# Refining a nanobody against a DUF2917 protein

The starting design is a nanobody modelled against the strands and nearby loops of a DUF2917 domain-containing protein from Betaproteobacteria. All structures and binding effects here are computed, not measured.

Target: MEDRNMVPILQAVNAVPLHISLRRRETLLVRGSGRVCCEAGEVWLTESGSSGDNILVAGDGWSLRPGIEVVLSTLAGARLSICSRPEAAV

Starting nanobody: EVQLVESGGGLVQPGGSLRLSCTASGMIDDIIFMGWYRQAPGNQRELAATILDGGGTYYADSVKGRFTISRDKNTVYLQMNSLKPEDTAVYYCHLRALLSSRRLGSYWGQGTQVTVSS

Backbone model:
């Protein structure tokens, strides 16, 4: 039995934000370049290749870099937006 | 205070098997993430496998079908079968948990060497 939705993996490929609700104790893996923003709740973020904790609350963001996976976990739930907007087009 | 004890690494021939274990002890109320990362010489550390409290698993493409992660309370296991030379790396246990103080903790083991060589 394949369980492909228990640890979902997301590619940040569009400039239009994708809004995601994480439920209690859920985890999301994100790849690509772009940005993760916490809209509500609290997420704990770990980058591959790093041992540090990074905590995002409402209003906080995190830049996604190519070749680096991030693992987002929440204890009580969170709402996120994710987009592939690594550079301003000006 | 949380402590991680890793074991099970070593030298093995291609096609062989190893079982890694990592036991967490201390003032832990609940564990929300346990996983194994690995770092080969000259590479960045990568997530090889993880298991969530609900039983959901993730495997990197390079290990799918060969590695199996499992959990028993505060111990996580990584069964590594059909090992290849490219699996040679230091394997690190990683844990994210709610502590008895109601704070998040993130912990890493000191690493265990796995070497696959004929």
């Amino acid at each position: 039995m394949e369980d492909r939705n228990m640890v979902p993996i997301l590619q940040a490929v569009n400039a239009v934000p994708l809004h995601i609700s994480l439920r209690r104790r859920e985890t999301l893996l994100v790849r690509g370049s772009g940005r993760v923003c916490c809209e509500a709740g609290e997420v704990w973020l770990t980058e591959s290749g790093s041992s540090g904790d990074n905590i995002l609350v409402a209003g906080d963001g995190w830049s996604l870099r190519p070749g680096i996976e991030v693992v987002l976990s929440t204890l009580a739930g969170a709402r996120l937006s994710i987009c592939s907007r690594p550079e301003a087009a000006v | 205070e949380v402590q991680l004890v890793e074991s099970g690494g070593g030298l093995v021939q291609p096609g062989g098997s190893l079982r890694l274990s990592c036991t967490a002890s201390g003032m832990i109320d609940d564990i929300i993430f346990m996983g194994w990362y690995r770092q080969a010489p000259g590479n960045q550390r990568e997530l090889a496998a993880t298991i969530l409290d609900g039983g959901g698993t993730y495997y990197a493409d390079s290990v799918k079908g060969r590695f199996t992660i499992s959990r028993d309370k505060n111990t996580v296991y990584l069964q590594m079968n059909s090992l290849k030379p490219e699996d040679t790396a230091v394997y690190y246990c990683h844990l994210r948990a709610l502590l008895s103080s109601r704070r998040l903790g993130s912990y890493w083991g000191q690493g265990t060497q796995v070497t696959v060589s004929s």

Numbering runs sequentially along each chain, not by an antibody scheme. Residues belong to the nanobody unless marked as the target's.

D30 in CDR1 and D53 in CDR2 form salt bridges with target R25, while F33, L47, L52 and Y58 cover largely hydrophobic surface. CDR3 lies over target W44, T46, D53 and L75, and framework R45 pairs its backbone with that of target G49. Each design modifies the current lead, the best sequence so far.

## L52S

L52 in CDR2 rests against target V7 and T27. Calculations indicate that serine is neutral toward complex formation, so the lead stays. The variant cannot be placed reliably, but the tie suggests that leucine's bulk is dispensable.

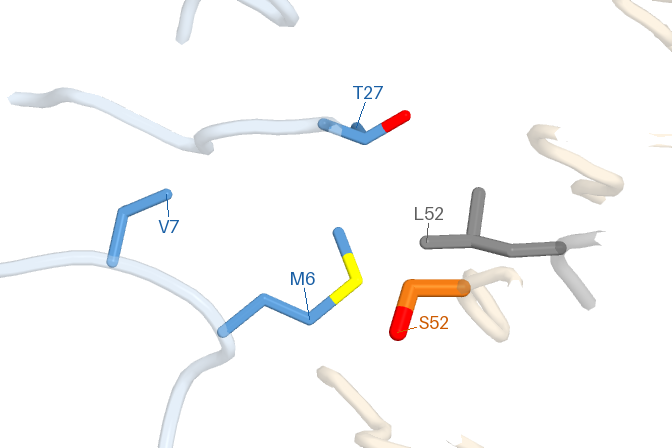
L52S beside target M6, V7 and T27, with the old side chain gray, the new one orange and target residues blue. In every panel, a dashed line is a polar contact in that particular model; a bond that most other predictions lack is treated as absent in the text.

## L104I

L104 in CDR3 leans on target W44. Compared with the current lead, the isoleucine variant has equivalent predicted binding and is not kept. I104 touches target W44 and L75, so either branched shape seems to fit.

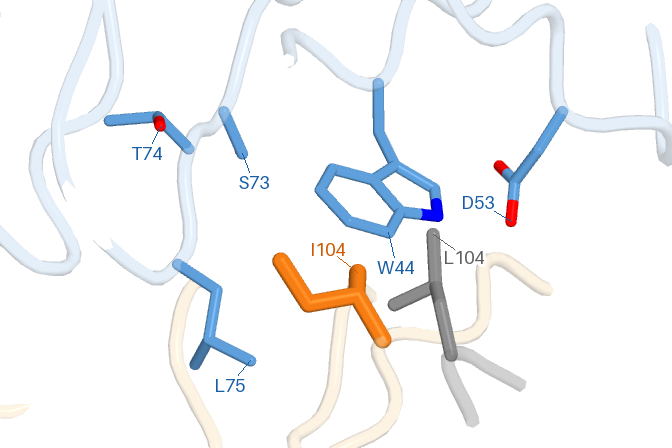
L104I with target W44, D53, S73, T74 and L75.

## H94R

H94, at the start of CDR3, grazes target T46. Should the nanobody carry arginine here, its affinity is expected to fall. No dependable pose emerges, though a long, charged side chain may be hard to accommodate.

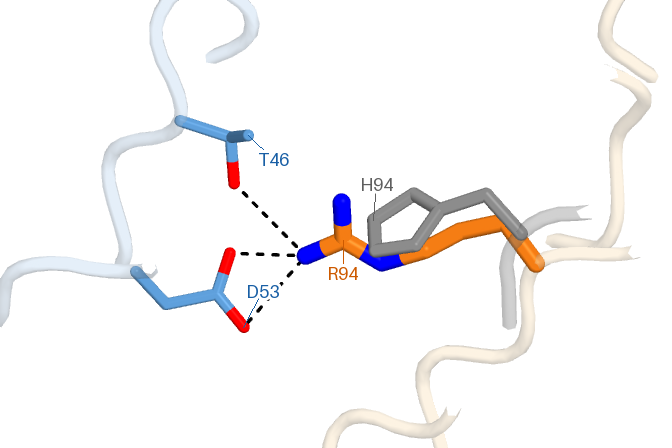
H94R near target T46 and D53.

## D30R and L52M

D30 pairs with target R25, and L52 contacts target V7 and T27. The prediction for this double swap reads: probably a worse binder. Its contacts are uncertain. Repulsion between R30 and target R25 is plausible, but the methionine could also contribute.

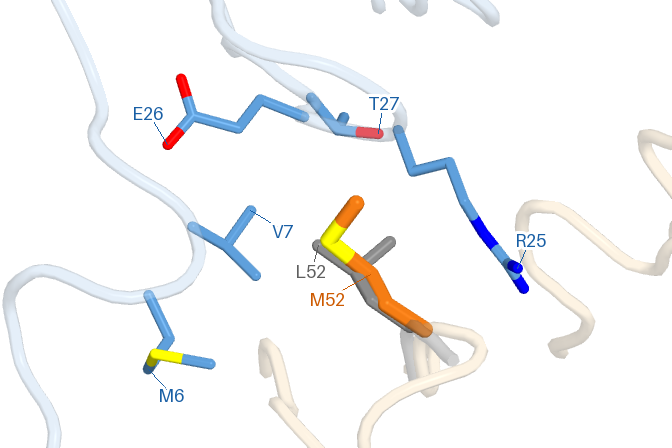
L52M, overlaid on the earlier design's pose, with target M6, V7, R25, E26 and T27.

## R96N

R96 in CDR3 lies against target W44, hydrogen-bonds to that residue's backbone and to target T46, and forms a salt bridge with target D53. With asparagine, modelled binding is weaker than the current lead's. The geometry is unresolved, but a short, neutral side chain probably cannot span those partners.

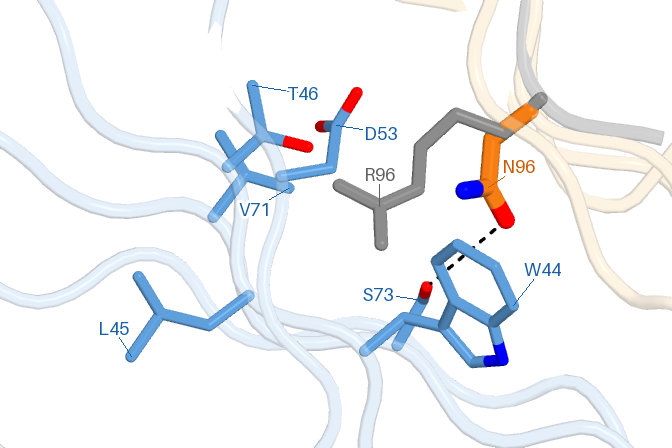
R96N among target W44, T46, D53, V71 and S73.

## D53E

The nanobody's D53 makes a salt bridge with target R25. Calculations indicate that glutamate neither favors nor disfavors the complex, and the lead is unchanged. E53 keeps the bridge, and both it and D30 now pack against target R25. Charge may matter more than length here.

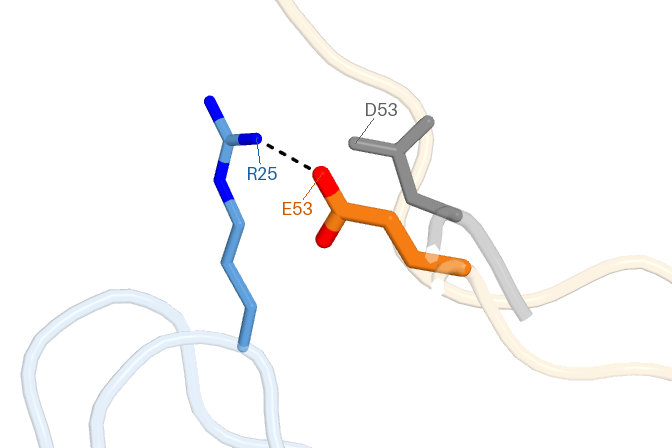
D53E beside target R25.

## F33M and G54P

F33 in CDR1 touches target V71, while G54 in CDR2 has no consistent partner. Against the current lead, this design's computed binding is worse. It has no trustworthy pose, and either losing the ring or stiffening the loop with proline could be responsible.

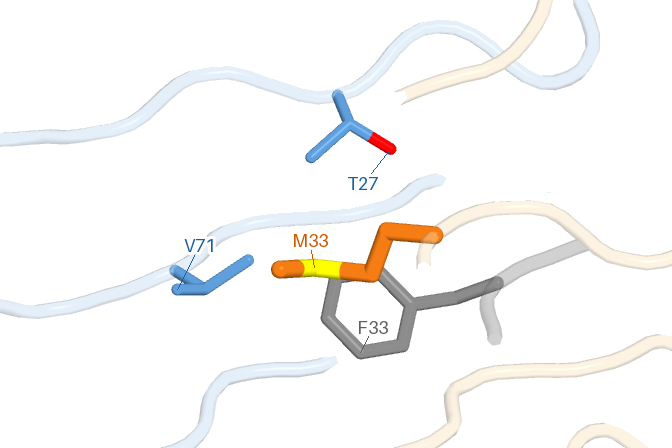
F33M with target T27 and V71.

## H94T

This swap puts a small polar residue in place of the histidine that brushes target T46. With threonine, affinity is predicted to drop, and placement is uncertain. Since longer and shorter replacements both lose, histidine's ring may suit this space particularly well.

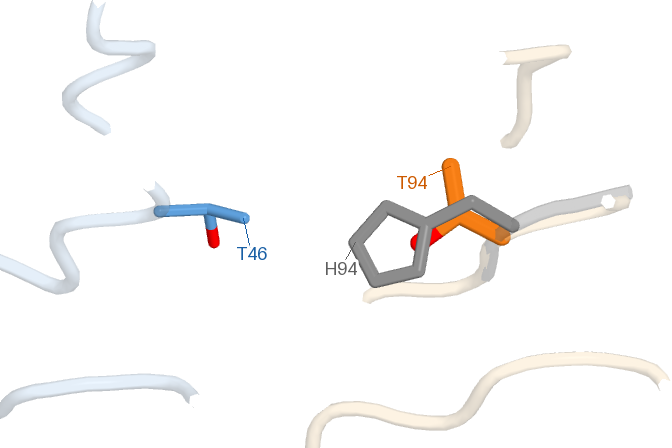
H94T next to target T46.

## L98M and L104V

In CDR3, L98 meets target L75 and L104 meets target W44. The computed verdict is that this pair probably binds worse. Without a reliable structure the cause is open: valine may fall short of the tryptophan, or methionine may fit poorly.

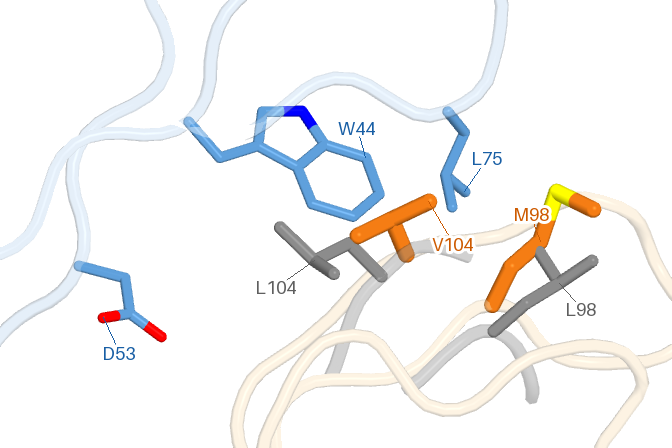
L104V and L98M with target W44, D53 and L75.

## R96A and L98V

R96 engages target W44, T46 and D53, and L98 touches target L75. When both are shortened, predicted binding is weaker than the current lead's. The new contacts are unknown, but losing arginine's polar network would fit the R96N result.

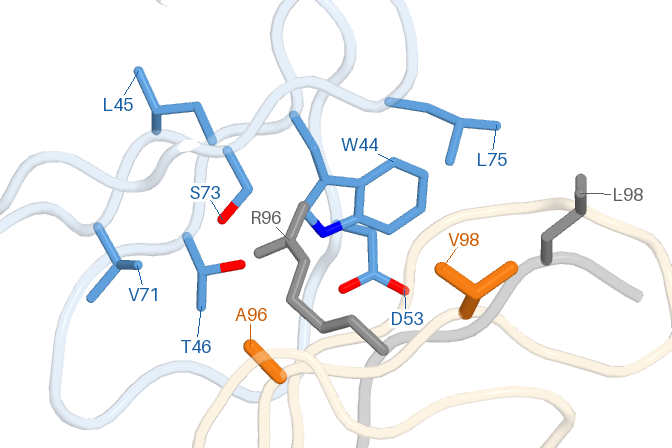
R96A and L98V near target W44, T46, D53 and L75.

## L98V

Here the leucine beside target L75 becomes valine while R96 stays. Calculations indicate that the swap favors complex formation, and it becomes the current lead. V98 contacts both target R25 and L75, perhaps because its compact shape nestles between them. This points to R96A as the previous design's liability.

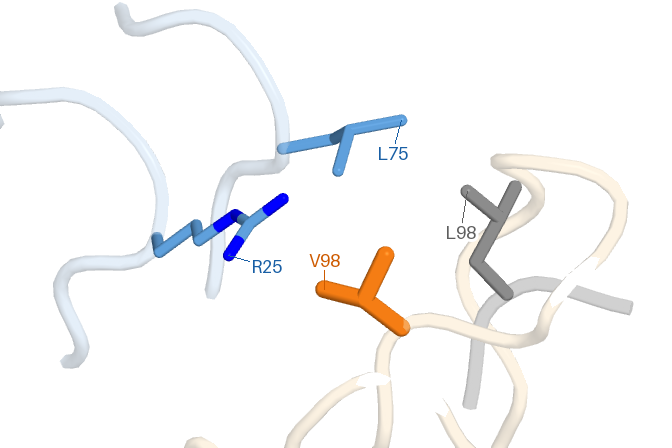
L98V with target R25 and L75.

## R96F and V98L

In this lead, R96 reaches target V71 and S73 as well as its earlier partners, and V98 touches target R25 and L75. The variant's predicted binding is judged far worse, with no clear pose. Restoring leucine undoes a gain, and phenylalanine, which lacks arginine's charge and hydrogen-bonding groups, probably deepens the loss.

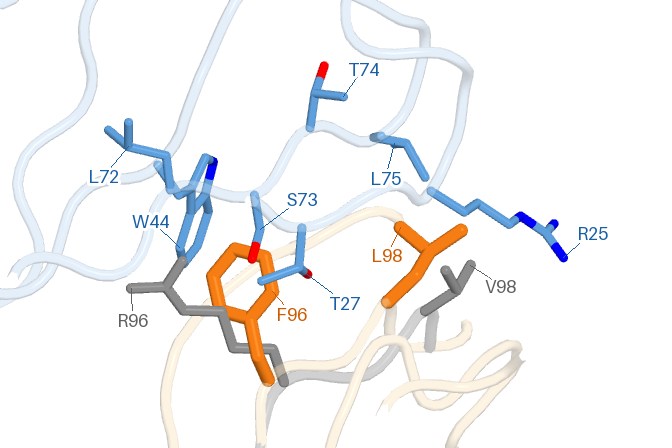
R96F and V98L, overlaid on the earlier design's pose, with target R25, W44, S73 and L75.

## F33Y and R102E

F33 sits on target V71, and R102 in CDR3 only skims target L75. Should the nanobody carry both swaps, its affinity is expected to rise, so both are kept. Y33 and E102 retain those contacts, while D29 gains a salt bridge with target R25 and L52 reaches target L29. The loops may settle differently, but neither swap can be credited alone.

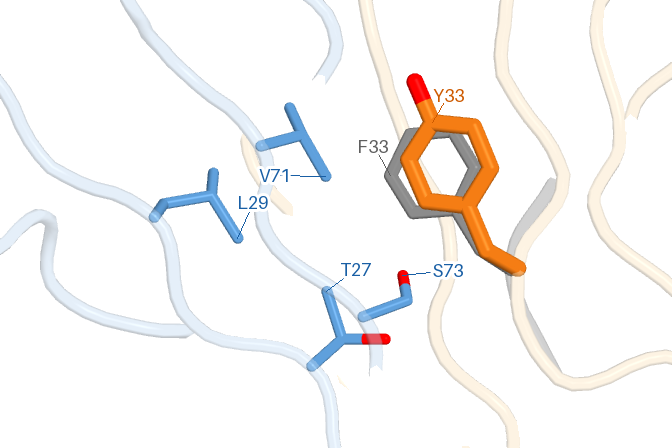
F33Y with target T27, L29, V71 and S73.

## L104I and G105E

L104 now contacts target W44 and L75, and G105 lightly touches target W44. The prediction marks this design as probably a worse binder. I104 keeps both contacts, whereas E105 finds no steady partner. Because L104I was neutral in an earlier lead, suspicion falls on G105E, which may restrict the loop.

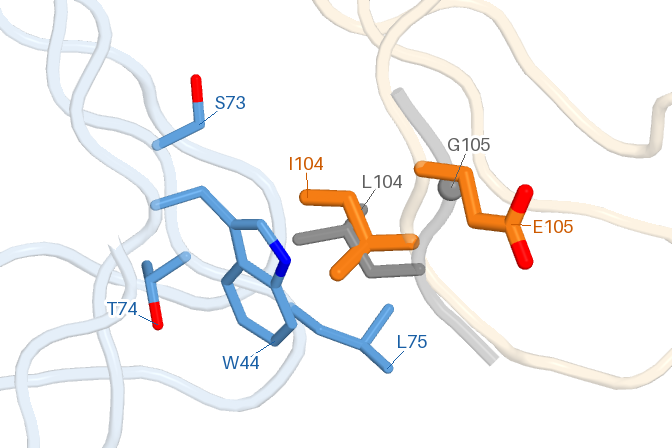
L104I and G105E with target W44, S73, T74 and L75.

## I32F and L52W

I32 in CDR1 lies against target R25, and L52 against target V7, T27 and L29. With aromatic rings at both positions, computed binding is far weaker than the current lead's. The complex cannot be modelled confidently, though crowding at either site is a reasonable guess.

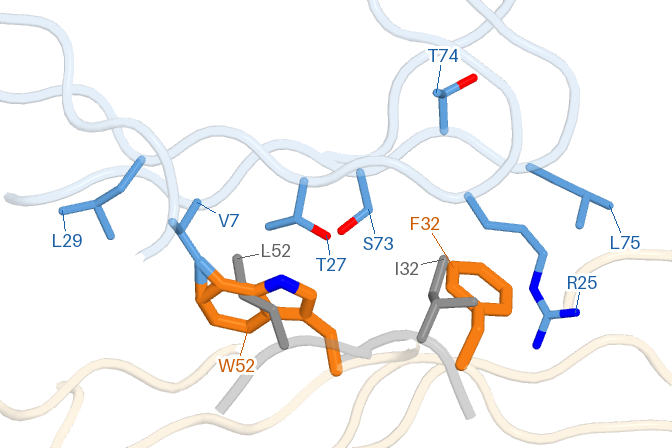
L52W and I32F near target V7, R25, T27 and L29.

## R96M and S106R

R96 holds its network around target W44, T46, D53, V71 and S73. S106, also in CDR3, touches target W44 and hydrogen-bonds to target D53. Calculations indicate that the pair favors complex formation, making it the current lead.

M96 rests on target W44. R106 does too, and hydrogen-bonds to target T46 and the backbone of target L45. Y33, Q44 and L47 gain hydrogen bonds to target T46, R65 and S48, respectively, while I32 loosens from target R25 and L52 from target L29. R106 seems to inherit part of R96's polar role, a compensation that earlier swaps at 96 lacked.

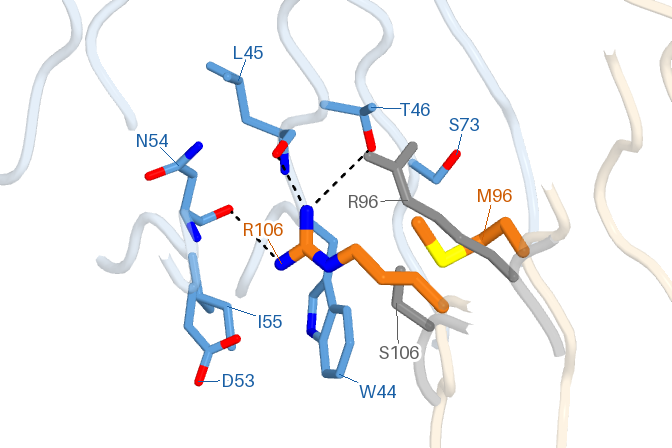
R96M and S106R with target W44, L45, T46, D53 and S73.

## R106I

Isoleucine replaces the arginine that contacts target W44, L45 and T46. Compared with the current lead, predicted binding is far worse. I106 merely brushes target L45, T46 and G52 through N54. M96 gains contact with target S73, but D29, Q44 and T57 lose polar links to target R25, R65 and D3. Arginine's reach and hydrogen bonds appear important when position 96 is methionine.

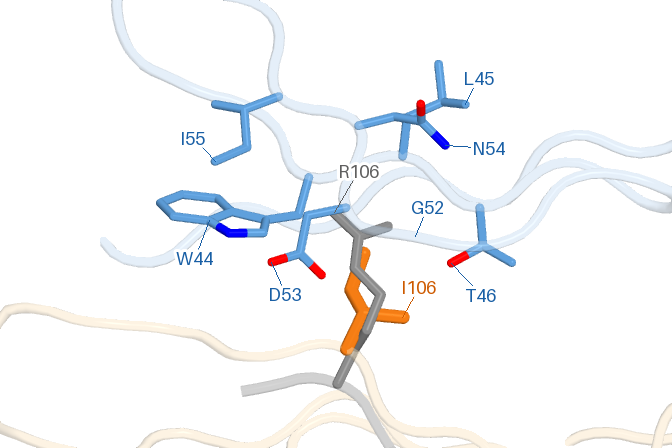
R106I among target W44, L45, T46, G52, D53 and N54.

## I32L

I32 now makes only glancing contact with target R25, T27 and S73. With leucine here, affinity is predicted to rise, and the swap is kept. L32 packs against target R25, possibly because branching farther from the backbone improves its reach. The hydrogen bonds from Q44 and T57 to target R65 and D3 disappear, suggesting that they are dispensable.

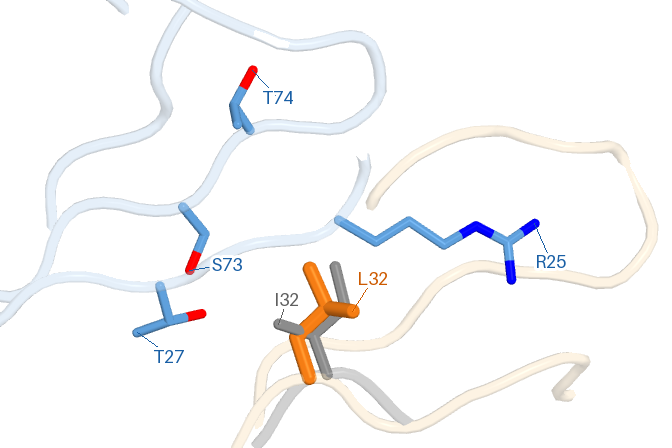
I32L with target R25, T27, S73 and T74.

## The resulting design

The best design carries I32L, F33Y, R96M, L98V, R102E and S106R. Its predicted binding is far better than the starting design's, and its interface is modelled with confidence.

Final nanobody: EVQLVESGGGLVQPGGSLRLSCTASGMIDDILYMGWYRQAPGNQRELAATILDGGGTYYADSVKGRFTISRDKNTVYLQMNSLKPEDTAVYYCHLMAVLSSERLGRYWGQGTQVTVSS

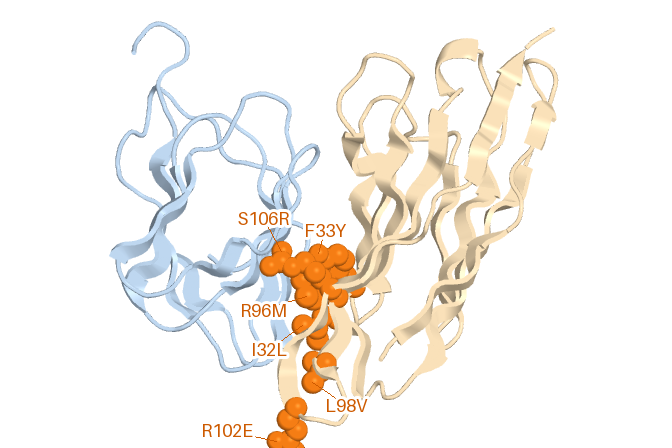
The final complex, with the target pale blue, the nanobody pale orange and side chains that differ from the start as orange spheres.

## What this target wants from a binder

The predictions favor an arginine that lies against target W44 and hydrogen-bonds to target T46 and the nearby backbone. Position 96 can supply it, but the preferred arrangement is R106 with M96, alongside leucine or isoleucine at 104.

Around target R25, they favor acidic D29 and D30 for its charge, with aliphatic L32 and V98 packed against its side chain. Y33, L52 and Y58 together cover target T27, L29 and V71, although position 52 tolerates serine in the starting design. Histidine is preferred at 94, beside target T46. The framework also contributes, through backbone pairing at R45 and a salt bridge from D61 to target R31.

The predictions disfavor removing that central arginine without supplying another, or replacing H94 with arginine or threonine. Paired swaps warn, less certainly, against positive charge at 30, large aromatics at 32 and 52, and replacing G54 with proline or G105 with glutamate.